Student: The target is the Actinomycetes protein QsdR, which contains a TetR regulatory C-terminal domain. Its sequence is: MPSARRVIDHDTALTAARRRFVATGGLPMDEVCRDLNVSRATLYRVVGSRDLLLGDVLWQLARRTLDMAVHETRGAGASGVELLLGTADRFERAVARFAPVQRLLREEPVDALRVLFTGSGRVHERMVDAWAGLLREARRSGELAELPFGVDESAYALVRVGESMLYGDLLAGVVPDGELAERLRRTILCAG

The starting design, an 85-residue minibinder, is: GKKAEDMTLKDIFKEAEKVRKKLKKLLEKGDSKGMGEVLKELKNSSVYKAFLKIVAKLLGKTEDDLSKKEKDFIFSILVRMVVLN

In silico complex, binder last:
Amino acid sequence: MPSARRVIDHDTALTAARRRFVATGGLPMDEVCRDLNVSRATLYRVVGSRDLLLGDVLWQLARRTLDMAVHETRGAGASGVELLLGTADRFERAVARFAPVQRLLREEPVDALRVLFTGSGRVHERMVDAWAGLLREARRSGELAELPFGVDESAYALVRVGESMLYGDLLAGVVPDGELAERLRRTILCAG
Amino acid sequence: GKKAEDMTLKDIFKEAEKVRKKLKKLLEKGDSKGMGEVLKELKNSSVYKAFLKIVAKLLGKTEDDLSKKEKDFIFSILVRMVVLN
């Protein structure tokens, strides 16, 4: 029987998907369809693909986590380079402790790689854009000197370092190296 | 191409294009074994050696000063740069 809602939109689908992801670390499309009382055809028409929906869920969670990391780092008195370093550190610690994402990485590593690191989920590009925004704001406010590589290149490099801290085991079997990551970030963010 | 010691980052990414295309196709298919084989080839390549030298220089070190752990972490950065273009 059709639900009281005859039509769903992307925001409704995203909310249902996020709830399932937070609960289990997965995105079972059939269960999302049941939660919304829609067919698979209807769900896919609205969201495009499982990869895109999962990417939107991961991005929404990542954006909130990044915003909280910025707020907390600034609240601790950091500005400029130290704001950006502290934000990266807080973001990475939060992701490392977030069980649903850790379960996704462990249980569905190919899906995680595809969604997080290719265009399929559009997560990487949005992370780079977010970091570029943070860099531009820090430069605009006078808190950050001119970057050796420019804003866009610096944001790109910062995200790549962070991905190696969070997801290194996925591709290369690499243990995170926080000391090296901090040195690389300082090189990216300042001359000295 | 150029020798590893003469390569820029632009040269490295240009030389790595075949690896990038292979990895993207394998990732889209979900072929993790094939991806592992291509990554092993990349780790033994002049592209990786050139990237190590560039990163070591940025850190104020030489390639010989880098530990195995540091080299492995730098490799993981290269892999992401290659895969995600």

Where do they meet?

Tutor: All structures here are modelled, and every effect on binding comes from calculation rather than experiment. The binder's fourth helix supplies most of the interface. Its F73 nestles among target residues including M165, P176 and L180, its S76 and I77 hydrogen-bond to target S164, and its E70 forms a salt bridge with target R183. Just beyond that helix, binder L84 meets target F117 and H124. Binder helix 1 reaches target L113 and R114, while helix 3 covers target L184 and T187. Each design is made from the best so far, called the template.

Student: What does V83I, in binder helix 4, do?

Tutor: It is predicted to be tolerated, with no clear gain. Valine has no steady partner, whereas the longer isoleucine reaches target F117. That contact makes little difference here, and the template stays.

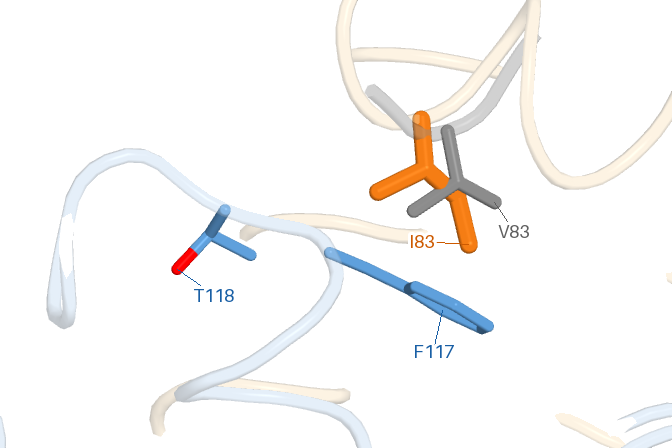
Binder edit V83I, with the old side chain in gray, the new one in orange, and target F117 and T118 in blue. Only one of the repeated predictions is pictured each time, with dashes for its possible hydrogen bonds; the text counts only contacts that most of the models share.

Student: What about L27M/F73W/F75L?

Tutor: Predicted affinity decreases sharply. In the template, binder L27 lies against target L113 and R114, F73 fills its pocket, and F75 rests on target A172. The variant cannot be placed reliably. Tryptophan may be too bulky for the pocket, but any of the three edits could be responsible.

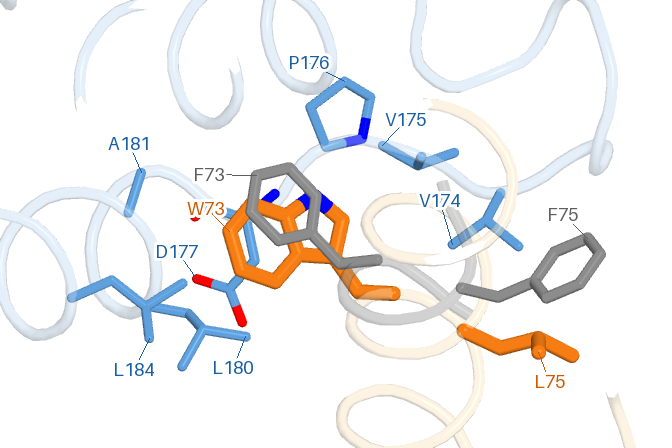
Binder edits F73W/F75L near target V174, P176, D177, L180 and A181.

Student: And L27V alone, in helix 1?

Tutor: It underperforms in silico, and no dependable bound arrangement emerges. Valine is a carbon shorter than leucine, so it may fail to reach target L113 and R114.

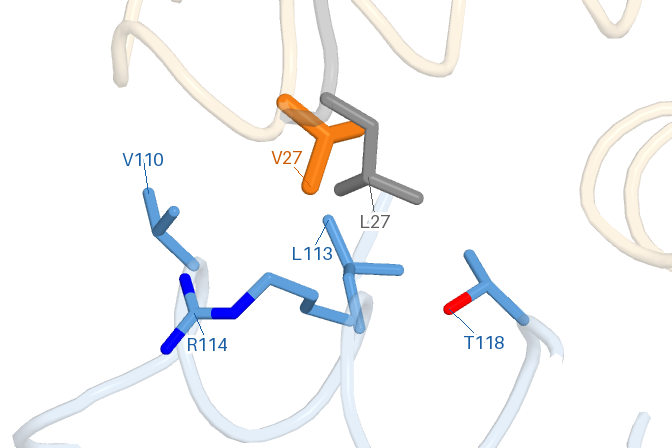
Binder edit L27V beside target V110, L113, R114 and T118.

Student: How does the charge reversal E28K fare?

Tutor: Predicted affinity is essentially unchanged. Neither side chain at this helix 1 position steadily touches the target, which probably explains the indifference. Binder L84 loses contact with target T118, and the starting design remains the template.

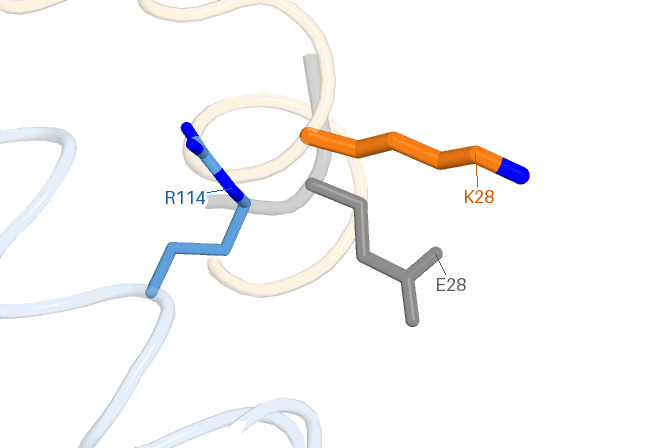
Binder edit E28K with target R114.

Student: What happens with K24Q/L27I/L58F?

Tutor: This is predicted to improve binding and becomes the template. In helix 3, binder L58 touches only target T187, while F58 also reaches F149, L184 and I188, a hydrophobic patch well suited to an aromatic ring. Binder I27 keeps target L113 and trades R114 for T118, and position 24 has no steady partner before or after. Elsewhere, binder V83 gains target F117, and L84 exchanges packing on target R160 for a backbone hydrogen bond. F58 is a plausible contributor, though no design isolates it.

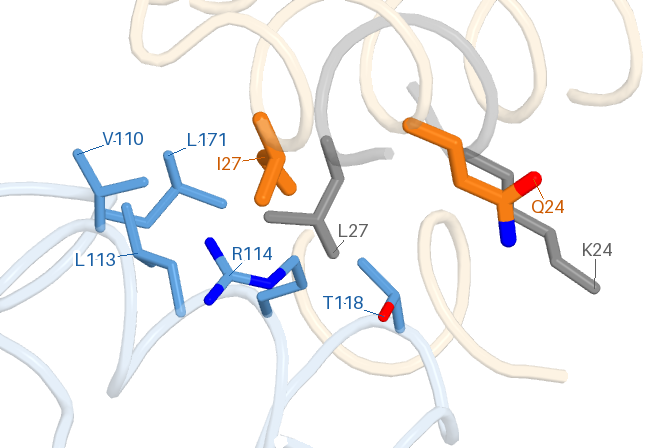
Binder edits K24Q/L27I near target V110, L113, R114, T118 and L171.

Student: What about L84D, in the loop after helix 4?

Tutor: It is computed to be unfavorable. Leucine contacts target F117, T118, G119 and H124, with a backbone hydrogen bond to R160. Aspartate retains the F117 contact and forms a salt bridge with R160. The charge pair apparently cannot repay the lost packing.

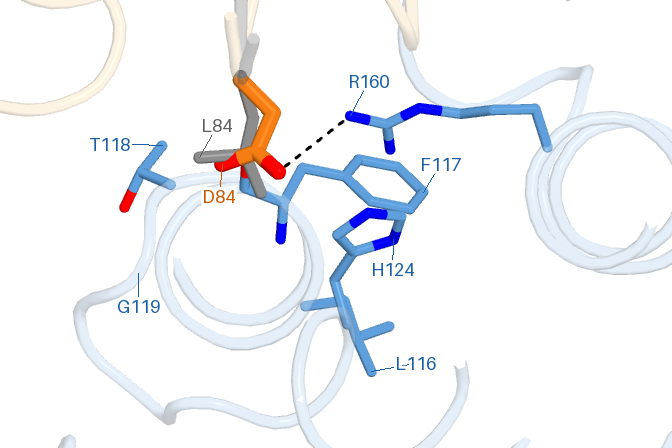
Binder edit L84D among target F117, T118, G119, H124 and R160.

Student: And E28W/F73L/R80Q?

Tutor: That design is predicted to be severely damaging. In the template, binder E28 touches target R114, F73 occupies its pocket, and R80 lies along target F117, R160 and E163. The variant has no trustworthy placement to compare. Leucine might underfill the pocket, but its effect cannot be separated from the others.

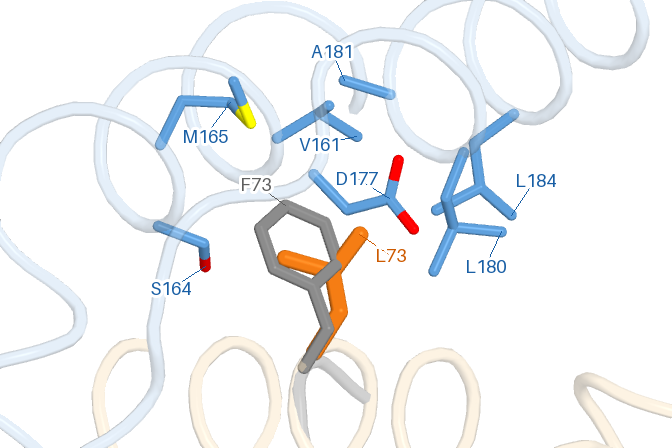
Binder edit F73L amid target S164, M165, D177, L180 and A181.

Student: How does M35Y/S76Y/N85W do?

Tutor: It underperforms badly in silico. Binder M35, in helix 2, normally contacts target L113 and L171, S76 hydrogen-bonds to target S164, and N85 grazes target Y156 and R160. Three large rings may crowd these surfaces, especially where a small serine sits, although the modelled complex is too uncertain to show it.

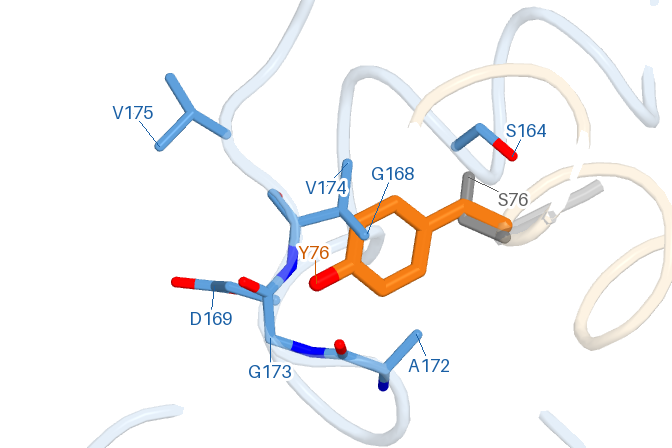
Binder edit S76Y, overlaid on the template's pose, near target S164, G168, A172 and V174.

Student: What comes of K69E/E70A/D72E, in helix 4?

Tutor: It is predicted to impair binding greatly. E70A removes the salt bridge to target R183 and loosens contact with L180. Binder positions 69 and 72 now only brush their respective partners, target D177 and V174. Losing a charge pair while putting an acid near D177 plausibly hurts, though the individual costs are unknown.

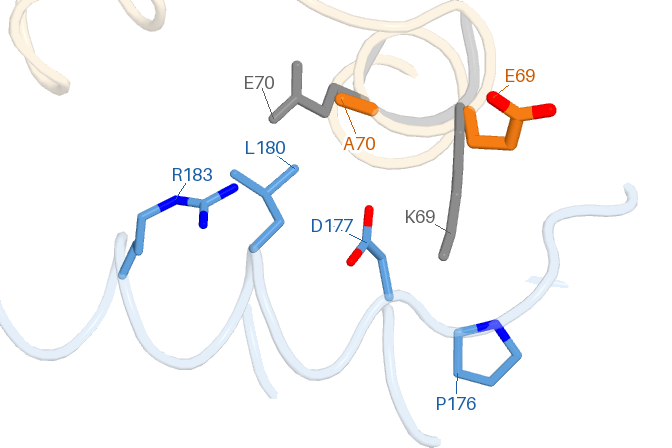
Binder edits K69E/E70A beside target P176, D177, L180 and R183.

Student: And S32I, in helix 2?

Tutor: Predicted affinity increases, so I32 joins the template. Serine has no steady contact, while isoleucine just reaches target V110. A little extra hydrophobic coverage may help, but so light a touch hardly explains the gain.

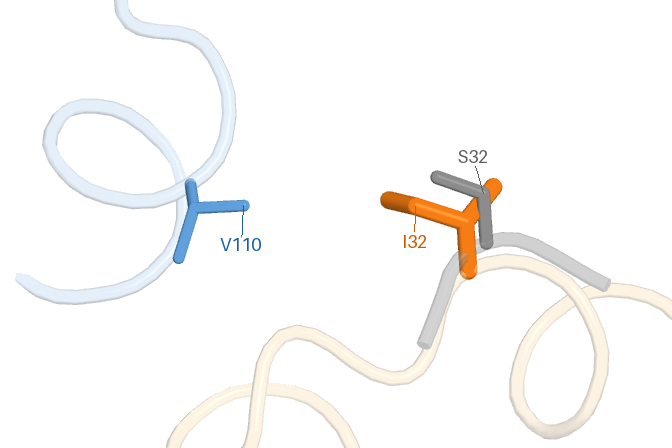
Binder edit S32I with target V110.

Student: What does K69I/S76E/L84Y do?

Tutor: It is computed to be strongly unfavorable. The edits replace the lysine beside target D177, the serine bonded to target S164, and the leucine against target F117, T118 and H124. No reliable complex is predicted, so the cause is unclear. Both designs that enlarge binder S76 fare very poorly, which hints at limited room, but both carry other edits.

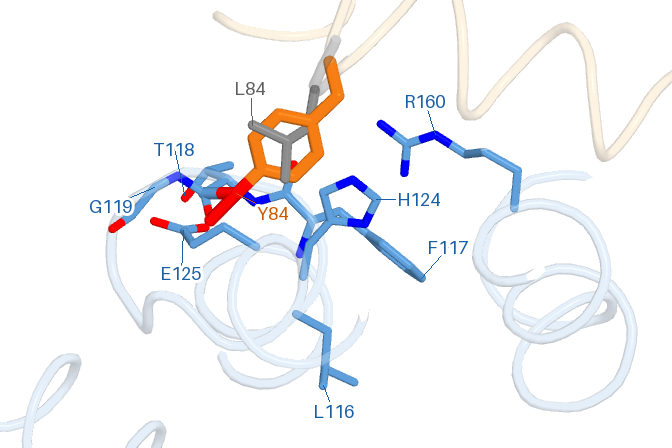
Binder edit L84Y among target F117, T118, H124 and R160.

Student: What about E28K on the current template?

Tutor: It is again predicted to be tolerated, without benefit, and the template stays. Here binder E28 touches target R114 and lysine does not, suggesting that this contact matters little.

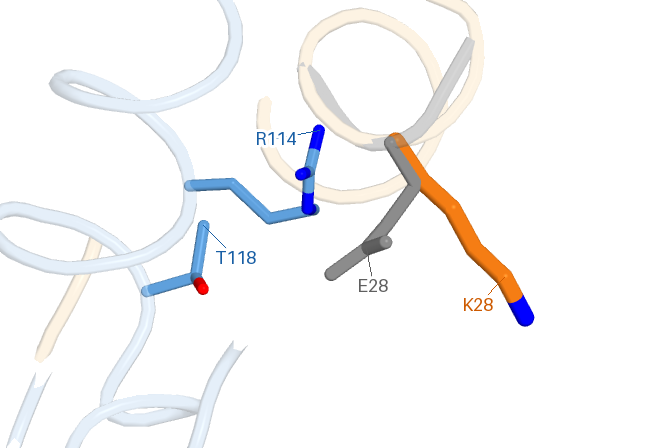
Binder edit E28K near target R114 and T118.

Student: And V83I on this template?

Tutor: This time it is predicted to be advantageous and is carried forward. Both valine and isoleucine contact target F117 and T118, while binder R80 loses target Y167. With position 83 already seated against the target, the extra carbon may fill the space more snugly. The contacts do not settle that, but an edit that is neutral in one background can evidently help in another.

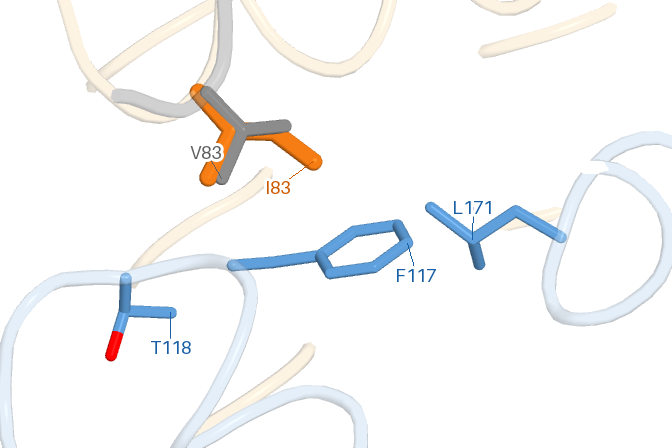
Binder edit V83I beside target F117, T118 and L171.

Student: How does E28K/K61I/R80A fare?

Tutor: It outperforms the template in silico and replaces it. K61I removes a positive loop charge near target R183, leaving a light contact and presumably less repulsion. R80A gives up a salt bridge to target E163, yet alanine keeps the F117 contact and the backbone hydrogen bond to R160, and sits against R160 and L171. Binder position 28 has no steady partner either way. Elsewhere, binder Q24 gains target T118, although E70 now lies near the like-charged target D177. Since E28K alone is neutral on earlier templates, the other two edits are likelier contributors.

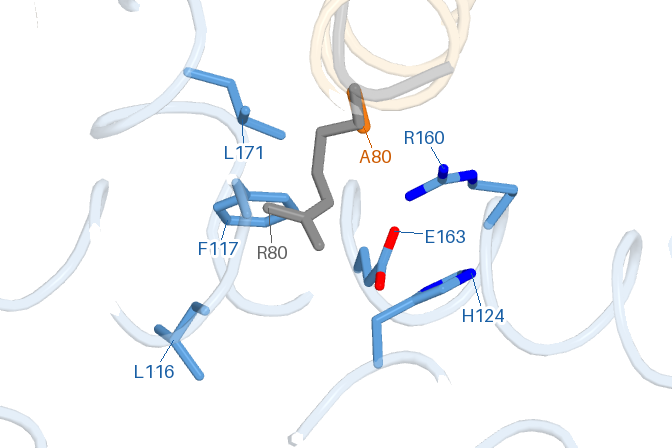
Binder edit R80A among target F117, R160, E163 and L171.

Student: What about F13M/F73H/A80L?

Tutor: Predicted affinity decreases, so these edits are dropped. Binder H73 hydrogen-bonds to target S164 and the D177 backbone but loses A181, while binder S76 and I77 lose their own bonds to S164. Binder L80 adds contacts with target E163 and S164, and M13 loses a faint touch on target Y156. A polar ring may disturb the network around S164, though the larger residue at 80 could too.

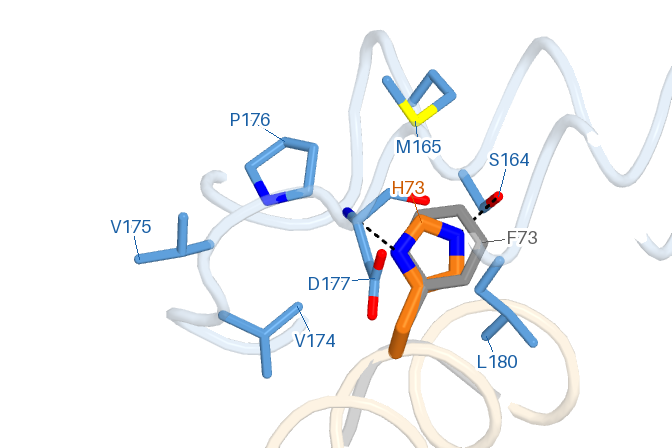
Binder edit F73H amid target S164, M165, P176, D177 and L180.

Student: Which design is best overall?

Tutor: The one carrying K24Q/L27I/E28K/S32I/L58F/K61I/R80A/V83I. Its predicted binding is far better than the start's, and its interface is modelled with confidence. Its sequence is: GKKAEDMTLKDIFKEAEKVRKKLQKLIKKGDIKGMGEVLKELKNSSVYKAFLKIVAKFLGITEDDLSKKEKDFIFSILVAMVILN

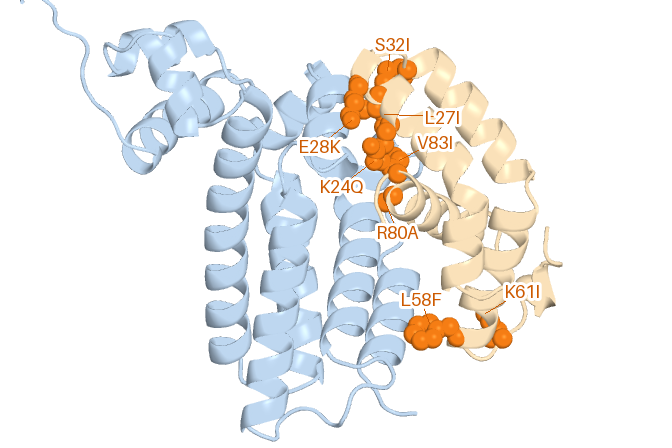
The whole final complex, with the target in pale blue, the binder in pale orange, and side chains that differ from the start as orange spheres.

Student: So what does this target want from a binder?

Tutor: The predictions favor hydrophobic packing around a few polar anchors. On the binder, that means phenylalanine at 73 for the pocket by target M165 and L180, and probably another at 58 for target F149 and I188. Binder I83 and L84 cover target F117, while I27 and I32 meet target L113 and V110. The favored designs keep a small S76 bonded to target S164, E70 paired with target R183, and K69 beside target D177. Uncharged residues suit binder positions 61 and 80 in the best design.

The predictions argue against shortening binder position 27 to valine or putting aspartate at 84. Less certainly, because those edits come in groups, they also discourage replacing F73, enlarging S76, or disrupting the charges at 69 and 70.